The starting design was a nanobody of 121 residues, modelled against a small ubiquitin-related modifier (SUMO) from Coccomyxa. All the structures and binding effects described here came from computational prediction, and none from an experiment.

Target sequence: MADEEATQAPQQDVKPEIKQDVQHLTLTVVHQDGSRVPFRVKRTTLFDKLFKAYCQKKSLDQNTLVFMGSDGQRLNAHQTPAEFDMEDGDTIEVQTHAIGGRC

Starting nanobody: QVQLQESGGGLVQAGGSLRLSCAASGRTSIINSMGWFRQAPGKEREFVAAIDLYEGSTNYADSVKGRFTISRDNAKNTVYLQMNSLKPEDTAVYYCAAMWISVDDDEAAYWGQGTQVTVSS

Modelled complex:
């Protein structure tokens, strides 16, 4: 029985050793109003940086928002995309945290 | 991996008009905004106009306000620069730029190869 090993197509360049400590992802923050803002982050970037950049862009108060991963888990400022095994193209849902119907 | 293709440059008499196009292809989901910069011989590259692809807001350099209009066609991943009332000082190579928001202060733009605009007096 001959085993024919599939030859991987070369990526784009040399891969003698992988420069994988710093990988960038595109994460898109999607608001319940339908707006979307893509961000380029590292897997090790604290979500705090992402949340602050989003709130600056949208002129929103971070304290009024809840950020959720694709599986519905809440994302906290001291966590990273790596902790959630996030991949390029993943989305983060942001919602206004309302009490009593106020945002 | 974003590729930008500019078109629409050329020679035009002062007071005339041109419309530049820039089509984006490849991994365009990263792009937050697109815009135009220009560089005349011996001068530094300068900002001309930009449009946010998601919110639609526009921004213009003072030197082109009222004469140039940037617009977008998201279905075609294309932005346009309508240049009216052209002046000889608008002569430059015009570069399309595609820009994203980088949280970690990395490089934040891809550039086209440029298209020449020449305004004769």
């Amino acid at each position: 029985m001959a085993d024919e090993e599939a030859t991987q197509a070369p990526q784009q360049d040399v891969k003698p050793e992988i420069k994988q400590d710093v990988q960038h992802l595109t994460l898109t923050v999607v608001h319940q109003d339908g707006s979307r803002v893509p961000f380029r982050v590292k897997r090790t970037t604290l979500f705090d940086k992402l949340f602050k950049a989003y709130c600056q862009k949208k002129s929103l108060d971070q304290n009024t928002l809840v950020f959720m991963g694709s599986d519905g888990q809440r994302l906290n400022a001291h966590q990273t995309p790596a902790e959630f095994d996030m991949e390029d193209g993943d989305t983060i849902e942001v919602q206004t945290h309302a009490i009593g119907g106020r945002c | 991996q974003v590729q930008l293709q500019e078109s629409g440059g050329g020679l035009v008499q002062a007071g005339g008009s041109l419309r530049l196009s820039c089509a984006a292809s490849g991994r365009t989901s990263i792009i937050n905004s697109m815009g135009w910069f220009r560089q005349a011989p011996g001068k530094e590259r300068e900002f001309v106009a930009a449009i946010d692809l998601y919110e639609g807001s526009t921004n213009y350099a003072d030197s082109v306000k009222g004469r140039f209009t940037i617009s977008r066609d998201n279905a075609k991943n294309t932005v346009y620069l309508q240049m009216n009332s052209l002046k000889p000082e608008d002569t430059a190579v015009y570069y399309c730029a595609a820009m994203w928001i980088s949280v970690d202060d990395d490089e934040a733009a891809y550039w086209g190869q440029g298209t020449q605009v020449t305004v004769s007096s």

Residues are numbered sequentially along each chain, without an antibody numbering scheme. The nanobody sat against a lysine- and arginine-rich face of the target, formed mainly by the strand from S35 to K42 and a neighbouring helix. In CDR3, I101 and V103 made backbone hydrogen bonds with target R40, while W100 lay against that arginine. Binder D104 paired with target K49, and binder D106 hydrogen-bonded to target H24.

In CDR2, D52 and E55 formed salt bridges with target K57 and K58 respectively, and Y54 rested on target R36 and P38. In CDR1, I30 touched target T26, and R27 paired with target D88 while lying near the like charge of target R40.

Trial 1 made the substitution D104E in CDR3, and predicted binding was unchanged. The aspartate had contacted target K42 and T45, hydrogen-bonding to the backbone of K42 and to T45, and had formed a salt bridge with K49. Glutamate kept all of this except the bond to the K42 backbone. The site apparently had room for a longer acid, but the starting design remained the running best.

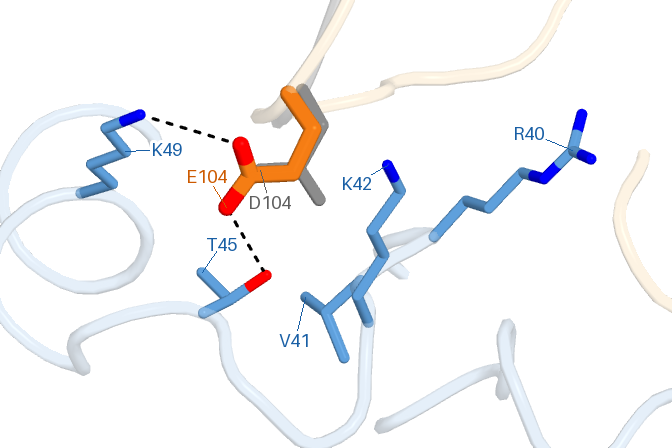
D104E beside target K42, T45 and K49, with the old side chain in gray, the new one in orange and target residues in blue. Dashes in these pictures mark polar contacts in a single prediction; the discussion ignores those that don't recur across predictions.

Trial 2 combined W100D/D104W in CDR3, and the variant ranked far lower. The model could not place it reliably, so there were no new contacts to read. Tryptophan at 104 could not have kept the salt bridge to target K49, and aspartate at 100 removed a broad ring from target R40. The effects of the two could not be separated.

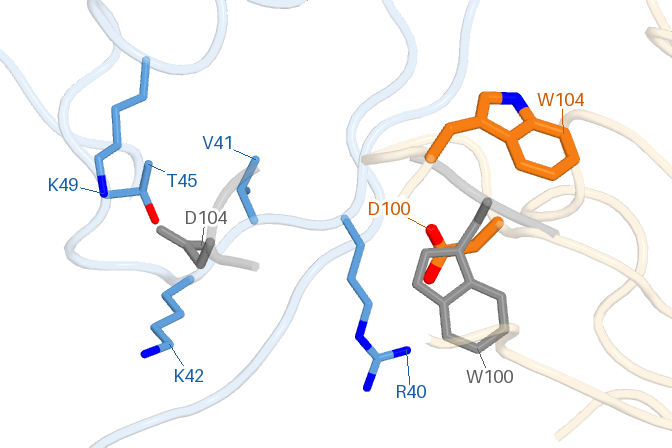
W100D/D104W laid onto the earlier design's pose, near target R40, K42, T45 and K49.

With V103Y/D104G in trial 3, the nanobody was much less likely to bind, by the model. Again no dependable pose emerged. Binder V103 had nestled against target V41, K49 and L50, where tyrosine may have been too bulky. Glycine at 104 removed the acid and probably loosened the loop, so either substitution could have been responsible.

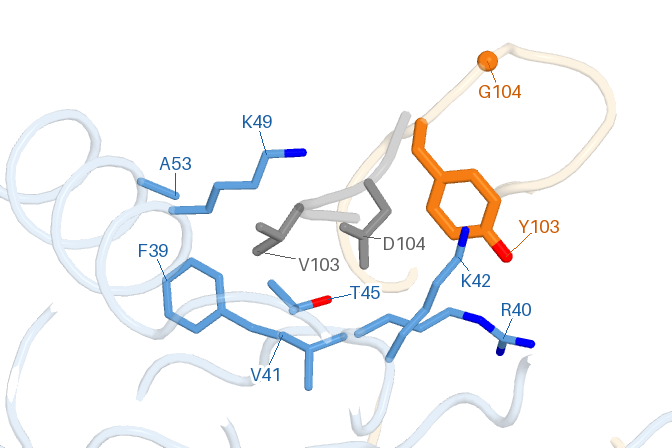
V103Y/D104G laid onto the earlier design's pose, with target V41, T45, K49 and A53.

Trial 4 tested I31M in CDR1 and left predicted binding about the same. Isoleucine had only grazed target P38, and methionine did likewise. Exchanging hydrophobic side chains so far from close contact seemed to matter little, and the substitution was not kept.

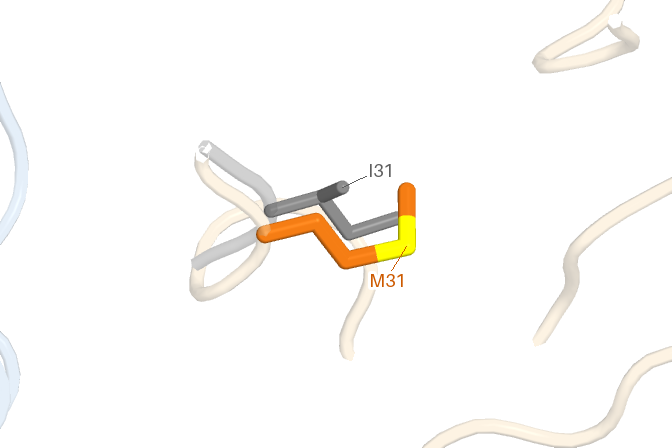
I31M, with no target residue near enough to be drawn.

In trial 5, the CDR1 substitution I30L ranked level with the running best. Leucine lay against target T26 as isoleucine had. The two are isomers, and this contact appeared indifferent to where the side chain branched. The starting design stayed in place.

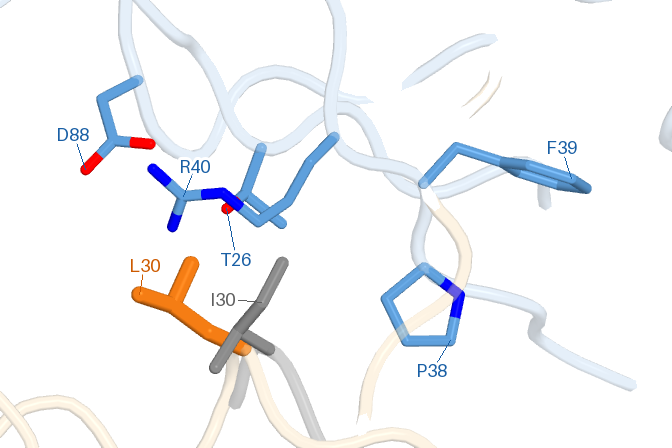
I30L beside target T26, P38 and R40.

Trial 6 introduced Y54D in CDR2, and predicted binding was greatly improved. Tyrosine had leaned on target R36 and P38. Aspartate instead settled against S35 and V37, hydrogen-bonded to S35 and the backbone of R36, and formed a salt bridge with K58. A short carboxylate can accept hydrogen bonds from a strand edge while pairing with a nearby lysine, which probably explained its advantage over the ring. This variant became the running best.

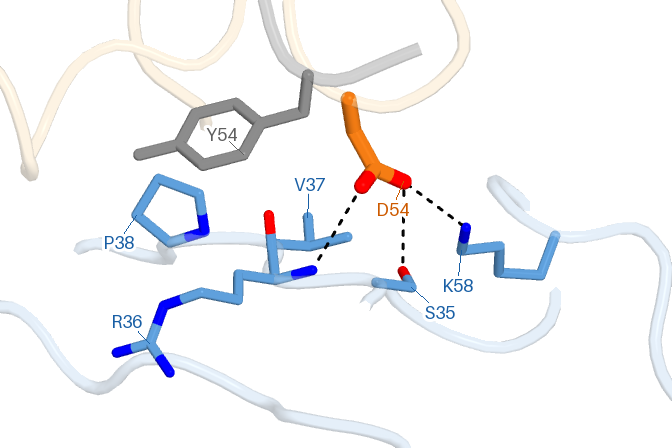
Y54D among target S35, R36, V37, P38 and K58.

Trial 7 added D104S to that design, which then ranked far lower. Serine only brushed target K42. The hydrogen bonds to K42 and T45 and the salt bridge to K49 disappeared, and neighbouring binder V103 lost contact with target L50. Since glutamate had been tolerated here, the likely requirement was a carboxylate able to reach T45 and K49. Loss of that group may also have contributed in trials 2 and 3.

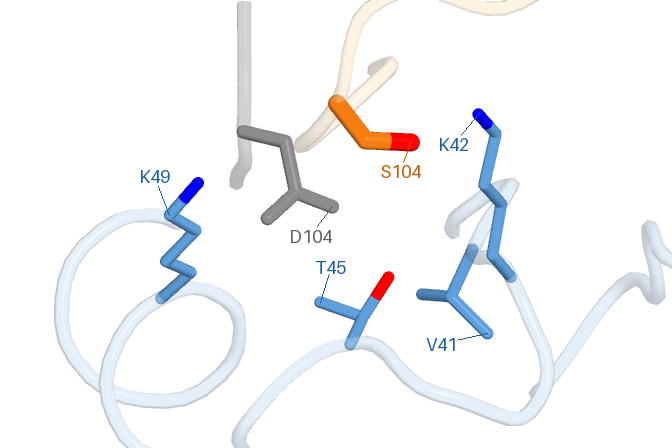
D104S near target K42, T45 and K49.

The CDR1 pair R27V/I30L, in trial 8, reduced predicted binding. Leucine again lay on target T26, but valine made no lasting contact where arginine had paired with target D88. Because I30L alone had been neutral in the starting design, the missing salt bridge was the more probable cause. Even against a largely basic surface, a positive residue could be useful when it had an acidic partner.

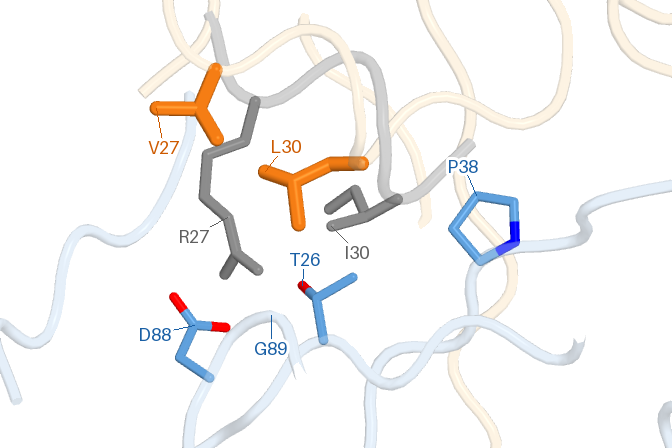
R27V/I30L with target T26, P38 and D88.

Trial 9 joined I31L in CDR1 with S102D in CDR3, and predicted binding was improved. Leucine, like isoleucine, scarcely reached target P38. At 102, the serine's marginal contact with target R40 gave way to an aspartate lying against it, although binder I101 lost contact with target K57. An acid beside an arginine was a plausible source of the gain, but neither substitution was tested alone. Both were carried into the new running best.

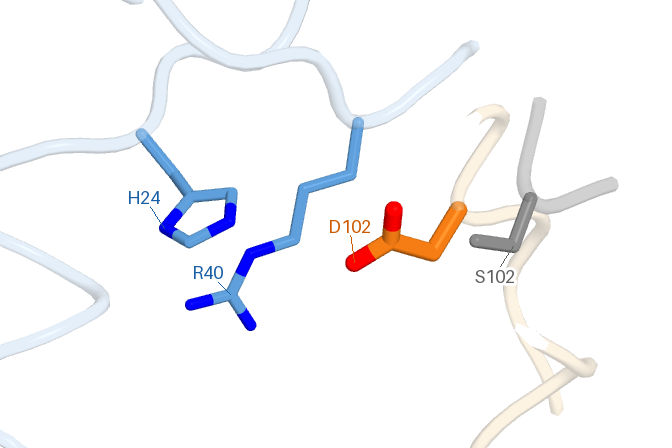
S102D beside target H24 and R40.

Trial 10 lengthened a CDR2 acid with D54E, and the design was less likely to bind, by the model. Glutamate kept the salt bridge to target K58 and still touched S35, but lost the hydrogen bonds to S35 and the R36 backbone, along with the V37 contact. Binder I101 regained target K57, evidently without making up the difference. Charge alone therefore seemed insufficient: the extra methylene probably carried the carboxylate out of position for the strand. Aspartate was retained.

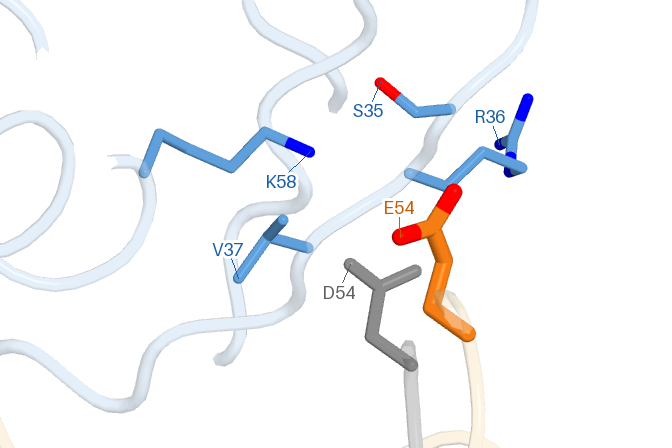
D54E beside target S35, R36, V37 and K58.

In trial 11, W100Q in CDR3 ranked higher than the running best and replaced it. Tryptophan had rested on target R40, whereas glutamine only skimmed T26 and R40. Binder I101 recovered its contact with target K57. Removing a bulky ring may have let the loop settle better, but the contacts did not clearly explain the gain.

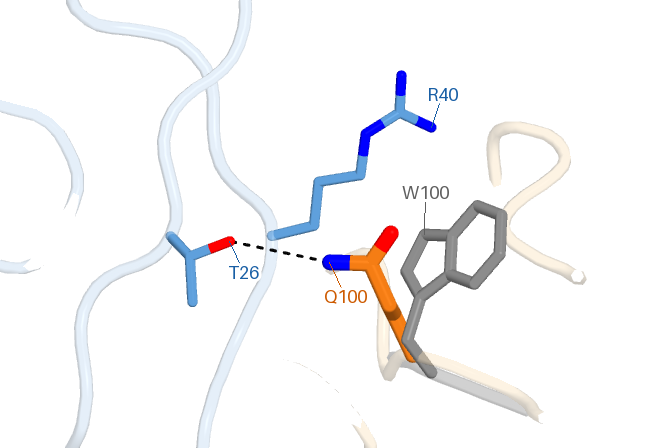
W100Q near target T26 and R40.

Trial 12 paired E55Y in CDR2 with V103T in CDR3, and predicted binding was sharply reduced. No trustworthy pose was found. Binder E55 had paired with target K58, an ionic interaction tyrosine could not reproduce. Binder V103 had been packed among target F39, V41, K49 and L50, and threonine, though similar in shape, would have brought a hydroxyl into this mostly nonpolar niche. Either substitution, or both, could have caused the drop.

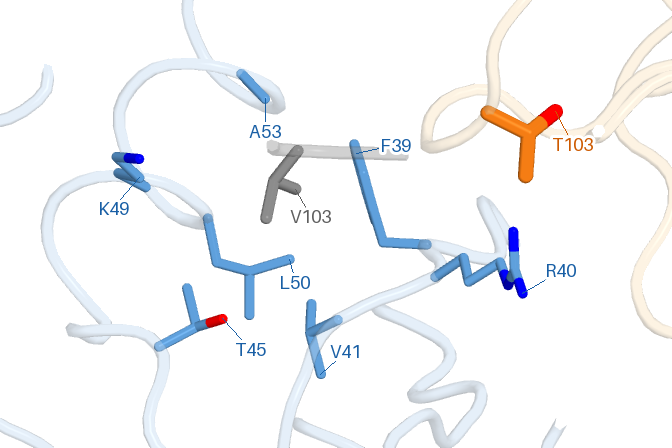
V103T laid onto the earlier design's pose, among target F39, V41, K49 and L50.

For Q100V/D106S in CDR3, trial 13 showed no appreciable change in predicted binding. Valine lay against target R40 more closely than glutamine had, while serine lost the aspartate's hydrogen bond to target H24. The pose also shifted, bringing binder A108 and Y110 onto target I18. Gains and losses may have cancelled, and the pair was not adopted.

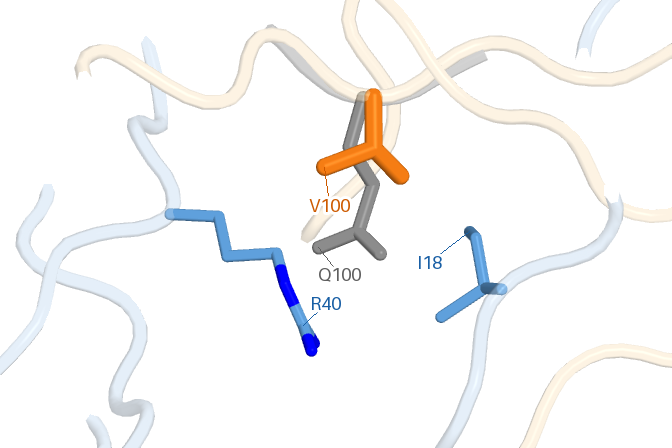
Q100V with target I18 and R40, the old binder laid onto the new pose.

Trial 14 made S29A in CDR1 together with D102Y in CDR3, and the variant ranked lower. Position 29 remained at the fringe of target P38. In the running best, binder D102 had a salt bridge with target R40; tyrosine lay against H24 and R40 but could not supply that charge. The pose moved, bringing binder D104 against target T45 and binder R27 near the like charge of R40. The lost ion pair was a reasonable explanation, though this trial did not isolate it.

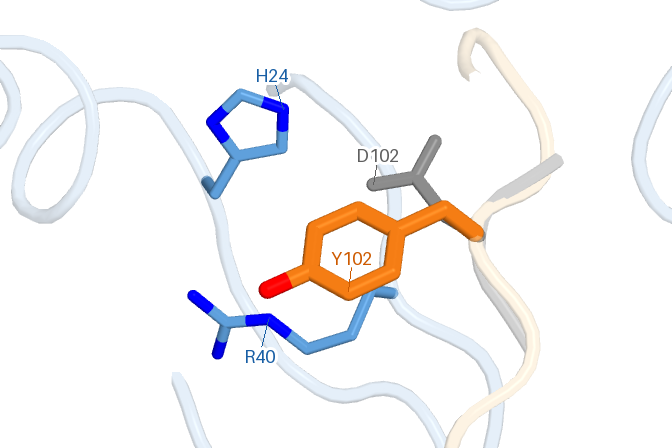
D102Y beside target H24 and R40.

Predicted binding was unchanged by D106N in trial 15. The CDR3 aspartate had hydrogen-bonded to target H24, and asparagine made only a glancing contact there. Both the charge and the bond appeared dispensable, perhaps because water competes well for exposed polar groups. The running best stood.

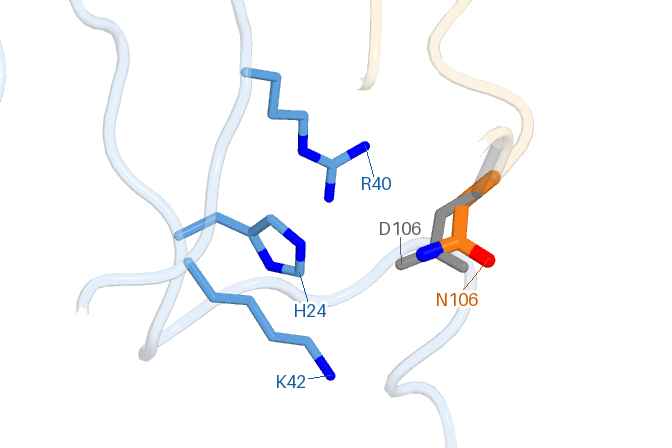
D106N near target H24, R40 and K42.

Trial 16 placed N32M in CDR1, making the nanobody less likely to bind, by the model. Asparagine had lightly touched target V37, P38 and K57, and methionine pressed more closely on V37 and P38. However, binder D54 lost its packing on target S35 and its bond to the R36 backbone. Binder E55 left target K58, and both acids formed salt bridges with K57. The added packing seemed to come at the expense of a better CDR2 arrangement.

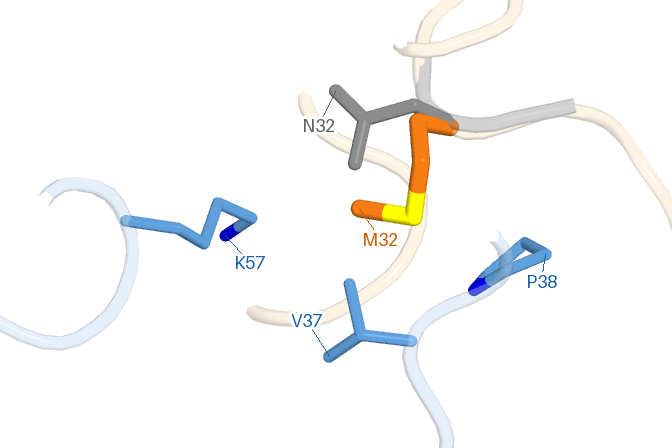
N32M with target V37, P38 and K57, the old binder laid onto the new pose.

In trial 17, D106P ranked about the same as the running best and was not kept. Proline gave up the hydrogen bond to target H24 and made no persistent contact of its own. Together with the asparagine result, this suggested that the CDR3 position contributed little and could accept even a constrained backbone.

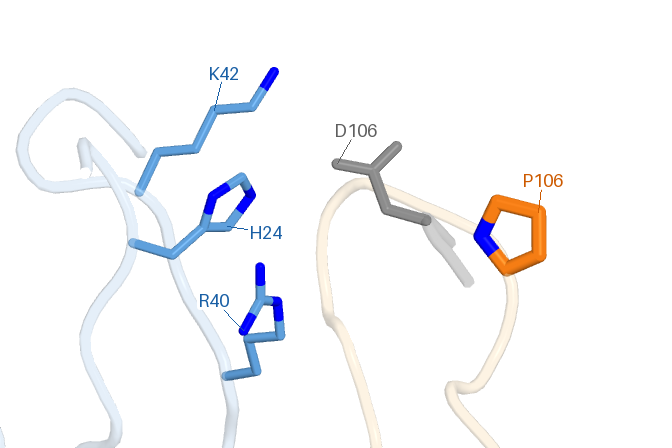
D106P near target H24, R40 and K42.

The best design overall was the one from trial 11, carrying I31L/Y54D/W100Q/S102D. It ranked far higher than the start, and its interface was predicted with confidence.

Final nanobody: QVQLQESGGGLVQAGGSLRLSCAASGRTSILNSMGWFRQAPGKEREFVAAIDLDEGSTNYADSVKGRFTISRDNAKNTVYLQMNSLKPEDTAVYYCAAMQIDVDDDEAAYWGQGTQVTVSS

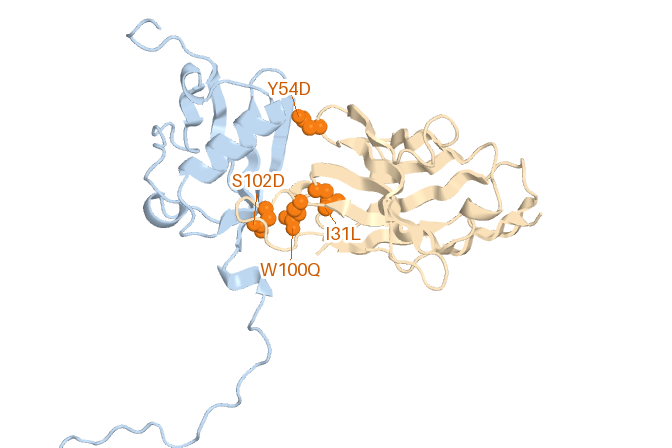
The whole final complex, with the target in pale blue, the binder in pale orange and side chains that differ from the start as orange spheres.

The predictions favored a binder that laid CDR3 along the target strand and met the surrounding basic residues with well-placed acids. Binder I101 and V103 supplied backbone hydrogen bonds to target R40 and nonpolar packing around F39, although neither position was varied alone. The clearest preferences were for aspartate at binder 54, reaching target S35, the R36 backbone and K58, and for either acid at 104, facing T45 and K49. With less direct evidence, the predictions supported D102 against target R40, E55 against K58 and R27 against D88. Binder D52 paired with target K57 but went untested.

Glutamine was preferred to tryptophan at binder 100, while 30 and 31 tolerated similar hydrophobic residues and 106 was permissive. The changes to avoid, by the model, were removing the acid at 104, lengthening it at 54, and placing methionine at 32, where extra packing came with disturbed CDR2 contacts. Bulky or polar replacements at 103 also called for caution, though they were only tried alongside other substitutions.